User: What is the starting design, and how does it sit on its target?
The target, a DRTGG domain-containing protein from Eubacteriales: MLVSEIMKTVNATLLTKDLPGQRDISHAFSADMMSDVLAYADSHMLLITGLSNPQTIRTAEMLDISCVLYVRGKKPDELSLAMAKRNGITVLCSNLSMFDACGLLYQAGIRGGIINNGE
The starting nanobody: QVQLVESGGGLVQAGGSLRLSCAASGRGASRLSMAWFRQAPGKEREFVAAVDHDGDTKYADSVKGRFTISRDNAKNTVFLQMNSLKPEDTAVYYCAAAAYFDPDDPESGWWYWGQGTQVTVSS

Backbone model:
């Protein structure tokens, strides 16, 4: 799915308007604990989270994740948004709950992937 | 899973020096912010020092000028050089790590913890 299609699907706003173009996304990881994101997410995944503190964008940077969707109407603070822009990370926000955002994206064809034993 | 292993604790006389090491391993360990905390018997754990992945540091007021935190990014190791040690520095020292720490609230937000190393400063 392109970022524009994700935005329509979850009624999201793009906060990083000065970044280049559409990204093509097929997988997502959803969590509020960034230690779980660090352990299990992949650079090709959309990160879906309600954690709006700078740990979210720092974790995305560490994993080379290029797109983050905030849910429950959460928005990054100024520091987080600056970090995202500096690192080429696309930031979306939606008023949907995590469950509804995940459900709509799953119906649209996004998948979570397979989580192995945490090696 | 990130694992943290401290070393370098021991017994030292007041005015002496010790160097603590913390080796980090696991996915993403080289990019984490890292910190030292300490806990004396019967007291709450307290922040000592932190360093982010860019090398920016924060110190508790009680250790400024005596302790130096540093890191070797190639080895995923953080160090605490402790000089001019006092009996009040006696504690178990813990290594901690997370993706980010707030310099204005360095006590919170730490994800991973080591098992601790004992430092004892005798009079």
């Amino acid at each position: 799915m392109l970022v524009s299609e994700i935005m329509k699907t979850v009624n999201a706003t793009l906060l990083t308007k000065d970044l280049p173009g559409q990204r093509d996304i097929s997988h997502a990881f959803s969590a509020d604990m960034m230690s779980d994101v660090l352990a299990y997410a992949d650079s090709h995944m959309l990160l879906i989270t309600g954690l709006s503190n700078p740990q979210t964008i720092r974790t995305a940077e560490m994993l080379d994740i290029s797109c983050v969707l905030y849910v429950r109407g959460k928005k990054p603070d100024e520091l987080s948004l600056a970090m995202a822009k500096r690192n080429g990370i696309t930031v979306l926000c939606s008023n949907l709950s995590m469950f509804d955002a995940c459900g709509l994206l799953y119906q649209a064809g996004i998948r979570g992937g397979i989580i192995n034993n945490g090696e | 899973q990130v694992q943290l292993v401290e070393s370098g604790g021991g017994l030292v006389q007041a005015g002496g020096s010790l160097r603590l090491s913390c080796a980090a391993s696991g996915r993403g360990a080289s990019r984490l912010s890292m910190a030292w905390f300490r806990q004396a018997p019967g007291k709450e754990r307290e922040f000592v020092a932190a360093v982010d992945h860019d090398g920016d540091t924060k110190y508790a007021d009680s250790v400024k000028g005596r302790f130096t935190i540093s890191r070797d990014n190639a080895k995923n190791t953080v160090f605490l050089q402790m000089n001019s040690l006092k009996p009040e520095d006696t504690a178990v020292y813990y290594c901690a790590a997370a993706a980010y720490f707030d310099p204005d609230d360095p006590e919170s937000g730490w994800w991973y913890w080591g098992q601790g190393t004992q430092v004892t400063v005798s009079s």

Expert: All structures and binding effects here are computed, not measured. Numbering runs sequentially along each chain, without an antibody scheme.

The nanobody covers a largely helical surface. In CDR1, Arg27 hydrogen-bonds to the target backbone at Leu38, Ala39 and Ala41, while Arg31 and Leu32 lie against target Met62. His53 in CDR2 and Ala99 in CDR3 meet target Arg58. Further along CDR3, Tyr100, Gly109 and Trp111 hydrogen-bond to target Gln55, and Tyr112 rests on target Ser35.

User: Taking this as the incumbent, what happens with Leu32 to Lys and Tyr100 to Phe in the binder?

Expert: The modelled interface deteriorates sharply. Leu32 touches target Met62 and Tyr100 covers target Pro54, Gln55, Arg58 and Leu79, but the mutant cannot be placed reliably. A charge beside methionine may be costly, though neither replacement is tested alone.

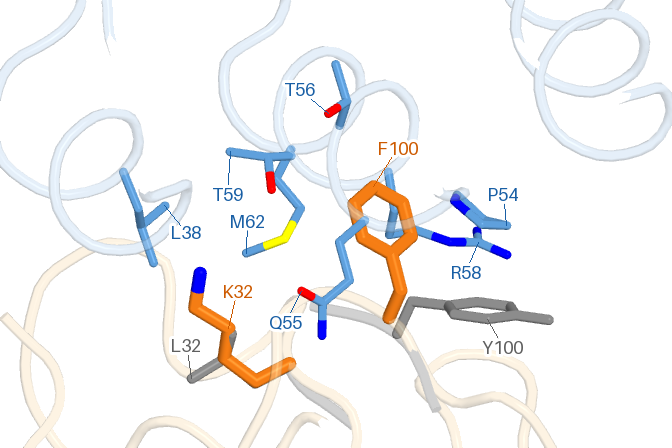
Leu32 to Lys and Tyr100 to Phe, overlaid on the incumbent's pose near target Gln55, Arg58 and Met62, with old side chains gray, new ones orange and target residues blue. In every panel, a dashed line is a polar contact in that particular model; some don't hold up in repeat predictions, and the text doesn't count them.

User: What about Gly28 to Phe in CDR1?

Expert: It is a predicted gain and becomes the incumbent. Glycine only grazes target Leu38 and Met62, whereas the ring settles against both and Leu63. Covering this hydrophobic patch apparently outweighs losing Arg27's hydrogen bonds to the target backbone.

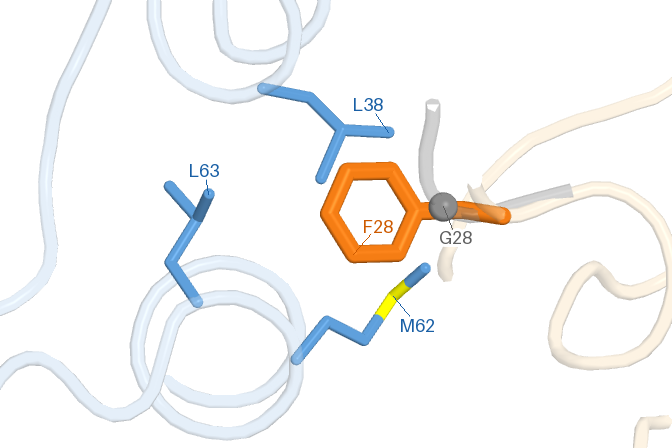
Gly28 to Phe beside target Leu38, Met62 and Leu63.

User: And Gly109 to Asn with Tyr112 to Val?

Expert: This mutant is far inferior by the score. Asn109 keeps the backbone hydrogen bond to target Gln55, but Val112 loses hold of target Ser35, and binder Tyr100 loses its bond to Gln55. Either replacement could be responsible.

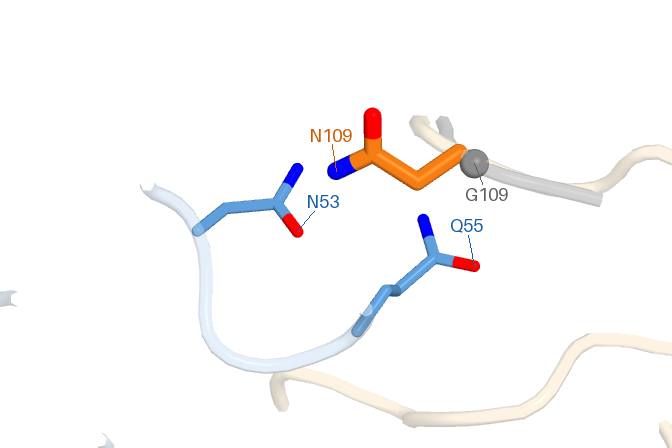
Gly109 to Asn near target Asn53 and Gln55.

User: How does Tyr112 to Leu fare alone?

Expert: It is predicted to destabilize the complex greatly. Leucine fails to keep the contact with target Ser35, and neighbouring Trp111 stops nestling against target Met34 and Gln55. The tyrosine ring may therefore brace the tryptophan as well as touch the target.

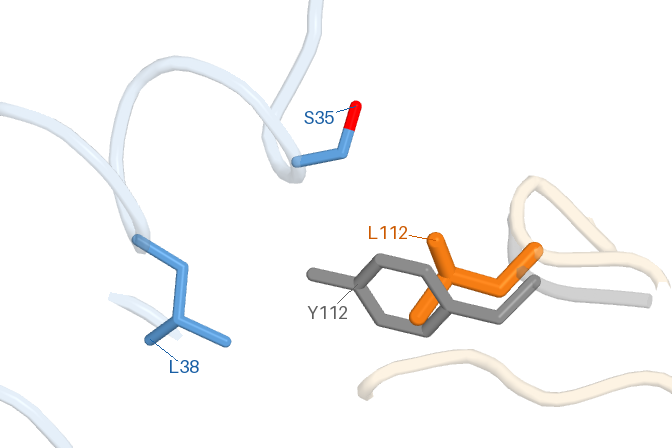
Tyr112 to Leu near target Ser35 and Leu38.

User: What does Phe28 to His do?

Expert: The predicted result is essentially unchanged, so Phe28 stays. Histidine covers the same target residues, Leu38, Met62 and Leu63, and binder Leu32 regains contact with Met62. The patch seems to tolerate a more polar ring.

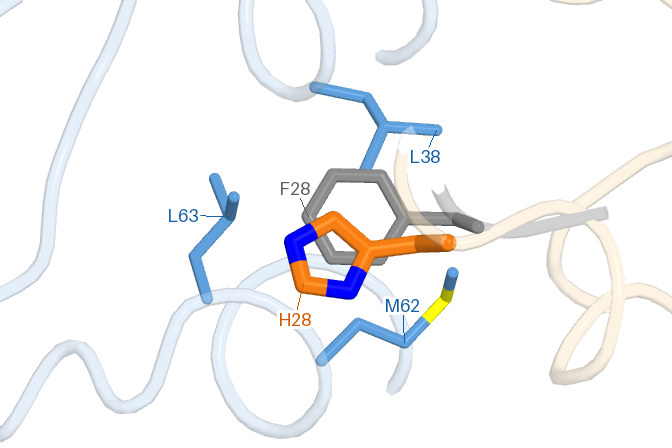
Phe28 to His against target Leu38, Met62 and Leu63.

User: And Ala99 to Leu together with Tyr100 to Glu?

Expert: The pair brings a large predicted loss. In the incumbent, both positions touch target Arg58, while the mutant has no dependable binding geometry. Leucine might crowd the site, or glutamate might suit the nonpolar surface around tyrosine poorly.

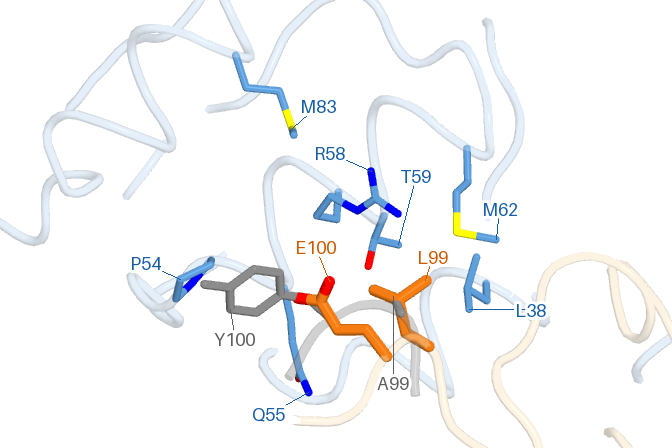
Ala99 to Leu and Tyr100 to Glu near target Pro54, Gln55, Arg58 and Met62.

User: What follows from Trp111 to Ser?

Expert: The modelled interface deteriorates severely. Tryptophan spans target Met34, Ser35 and Gln55 and hydrogen-bonds to the last, while serine hardly reaches the surface. Binder Tyr100 and Gly109 also lose their backbone bonds to Gln55, suggesting that the large indole holds CDR3 in position.

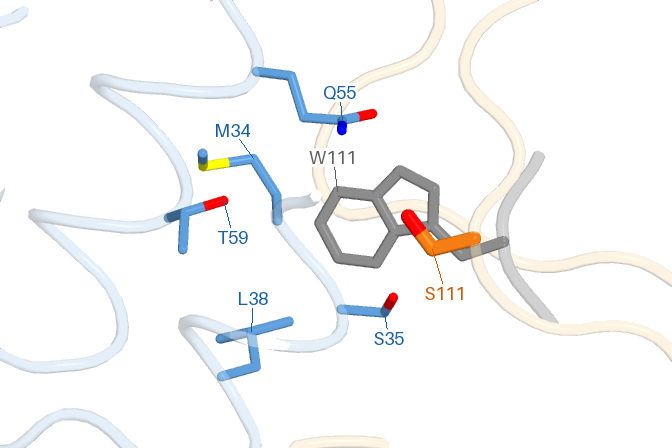
Trp111 to Ser near target Met34, Ser35 and Gln55.

User: How about Phe28 to Leu with Tyr100 to Ser?

Expert: This mutant is superior by the score and takes over as incumbent. Leu28 still covers target Leu38, Met62 and Leu63, and Arg27 recovers its hydrogen bonds to the target backbone, perhaps because leucine leaves more room. Ser100 gives up target Pro54, Leu79 and Met83 but retains the backbone bond to Gln55 and contact with Arg58. A close approach between positively charged binder Arg31 and target Arg58 also disappears. The credit cannot be divided between the replacements.

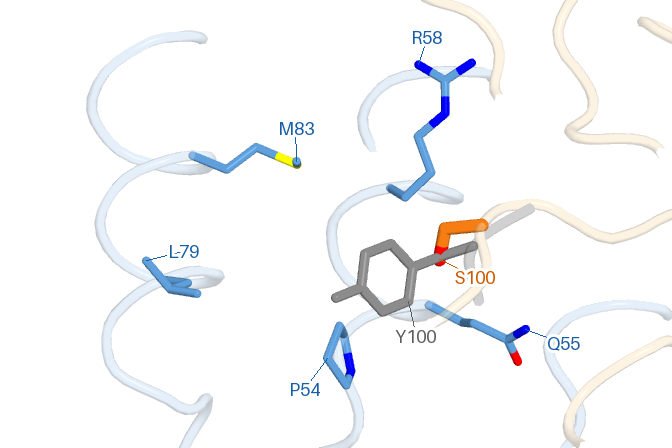
Tyr100 to Ser near target Pro54, Gln55, Arg58, Leu79 and Met83.

User: What about Leu32 to Trp and Trp111 to Thr?

Expert: Together they are predicted to destabilize the complex heavily. No trustworthy arrangement emerges to compare with Leu32 on target Met62 and Trp111 on target Met34, Ser35 and Gln55. Removing the indole at 111 could suffice, judging from serine, though extra bulk at 32 may contribute.

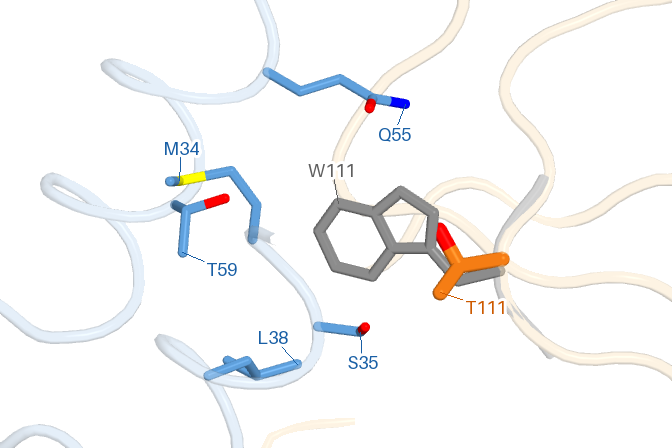
Trp111 to Thr, overlaid on the incumbent's pose near target Met34, Ser35 and Gln55.

User: And Arg27 to Leu with Tyr112 to Leu?

Expert: The predicted loss is large, and the mutant's placement is uncertain. Leucine cannot supply Arg27's hydrogen bonds to the target backbone or its salt bridge with target Asp42. However, Tyr112 to Leu is already damaging alone, so this says little about position 27.

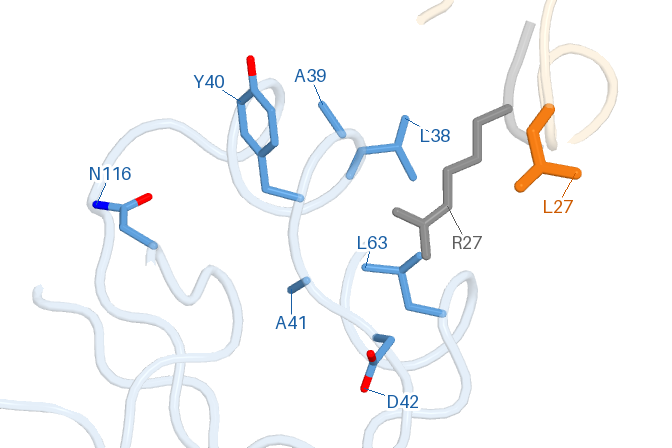
Arg27 to Leu near target Leu38, Ala39, Ala41 and Asp42.

User: What happens with Arg27 to Val and His53 to Glu?

Expert: The mutant is inferior by the score. Glu53 turns simple contact with target Arg58 into a salt bridge, and binder Arg31 pairs with target Glu61, though it also nears Arg58. Meanwhile, Val27 makes no lasting contact, Leu28 leaves target Leu38, and Leu32 leaves target Met62. The new charge pairs apparently cannot compensate for a loosened CDR1.

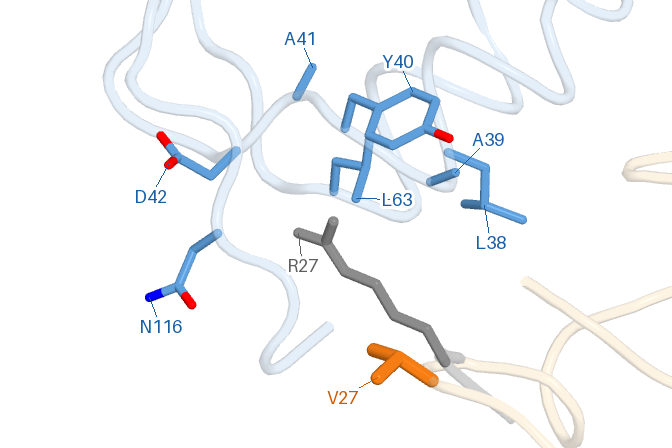
Arg27 to Val near target Leu38, Ala39, Ala41 and Asp42.

User: And Leu28 to Phe with Ser100 to Asp?

Expert: The modelled interface deteriorates. Both positions keep their contacts, and Asp100 forms no salt bridge with target Arg58. Binder Arg31 pairs with target Glu61 but approaches Arg58 again. Arg27 loses its bonds to the target backbone, as it does when Phe28 first appears, which suggests that the ring displaces it. Aspartate's share remains unclear.

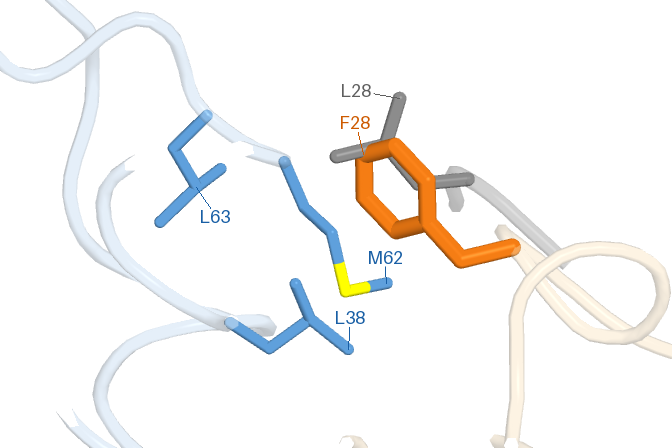
Leu28 to Phe against target Leu38, Met62 and Leu63.

User: What do Arg31 to Lys and His53 to Tyr give?

Expert: They are predicted to stabilize the complex, and both carry forward into the incumbent. Lys31 keeps arginine's hydrogen bonds with target Arg58 and Met62, and Tyr53 lies against Arg58 as histidine does. Arg27 actually loses its links to target Leu38 and Asp42, so the contacts do not explain the gain. Tyrosine's broader ring may suit arginine, but that effect is not isolated.

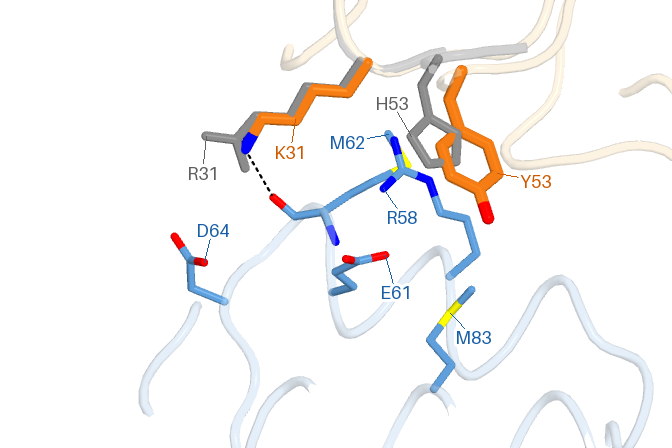
Arg31 to Lys and His53 to Tyr near target Arg58, Glu61 and Met62.

User: How about Arg27 to Phe with Ala99 to Pro?

Expert: This mutant is much inferior by the score. Phe27 trades hydrogen bonds to target Ala39 and Ala41 for contact with Leu63, and binder Leu28 slips off target Leu38. Pro99 adds a backbone bond to target Arg58 and contact with Met62. The lost polar anchor or proline's constraint on the loop could outweigh those additions.

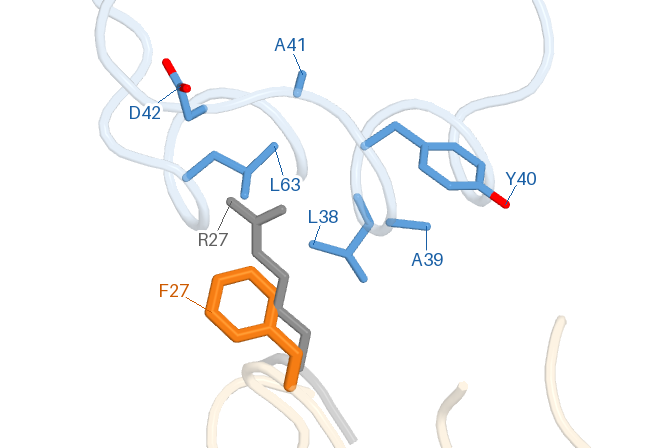
Arg27 to Phe near target Ala39, Ala41 and Leu63.

User: And Leu32 to Tyr with Tyr53 to Arg?

Expert: A steep predicted loss follows. The incumbent sets these residues against target Met62 and Arg58, respectively, but the mutant finds no convincing fit. Tyr32 may be too bulky, and Arg53 would put a positive charge beside another.

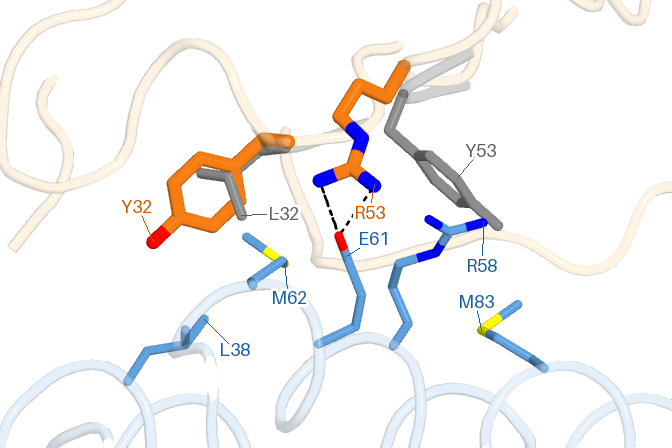
Leu32 to Tyr and Tyr53 to Arg near target Arg58, Glu61 and Met62.

User: What does Leu32 to Gly do alone?

Expert: The modelled interface deteriorates greatly. Where leucine presses on target Met62, glycine merely brushes it and Arg58. Binder Leu28 loses target Leu63, and Arg27 trades its bond to target Ala39 for contact with Leu38 and Leu63. Tyr112 gains a hydrogen bond to target Ser35, to little apparent benefit. Leu32 probably supports the shape of CDR1.

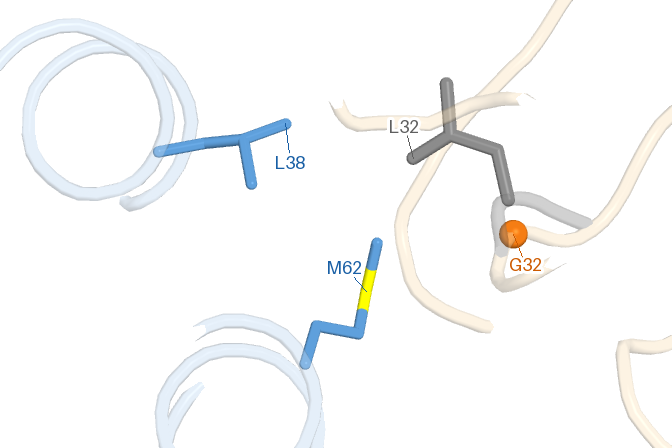
Leu32 to Gly near target Leu38 and Met62.

User: Which design is best overall?

Expert: The incumbent, with Gly28 to Leu, Arg31 to Lys, His53 to Tyr and Tyr100 to Ser. It is far superior to the start by the score, and its interface is confidently predicted.
Its sequence: QVQLVESGGGLVQAGGSLRLSCAASGRLASKLSMAWFRQAPGKEREFVAAVDYDGDTKYADSVKGRFTISRDNAKNTVFLQMNSLKPEDTAVYYCAAAASFDPDDPESGWWYWGQGTQVTVSS

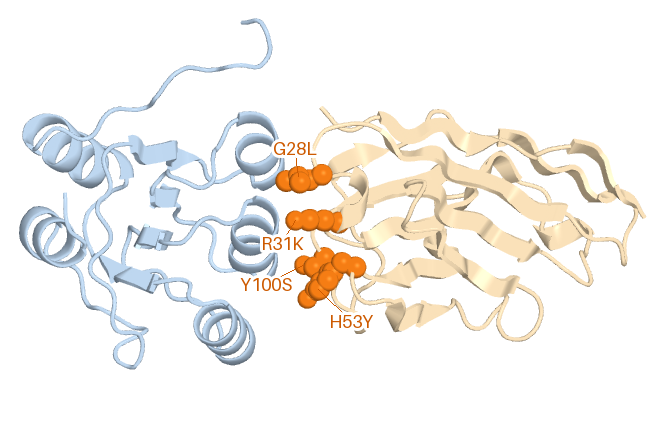
The whole final complex, with the target pale blue, the binder pale orange and side chains that differ from the start as orange spheres.

User: What does this target want from a binder?

Expert: The predictions favor covering target Leu38, Met62 and Leu63 from binder position 28. Rings work there, but leucine coexists with Arg27's hydrogen bonds to the target backbone. They also favor keeping Leu32 against target Met62, and the large aromatics Trp111 and Tyr112 around target Met34, Ser35 and Gln55.

Around target Arg58, the best model has Lys31, Tyr53, a small Ala99 and Ser100, though their separate contributions are unresolved. Position 100 needs no ring, and its backbone joins that of Gly109 in bonding to target Gln55.

The clearest things to avoid are stripping the side chain from 32 and shrinking 111 or 112. Nonpolar residues at 27 and acidic ones at 53 or 100 also accompany predicted losses, although only in paired replacements.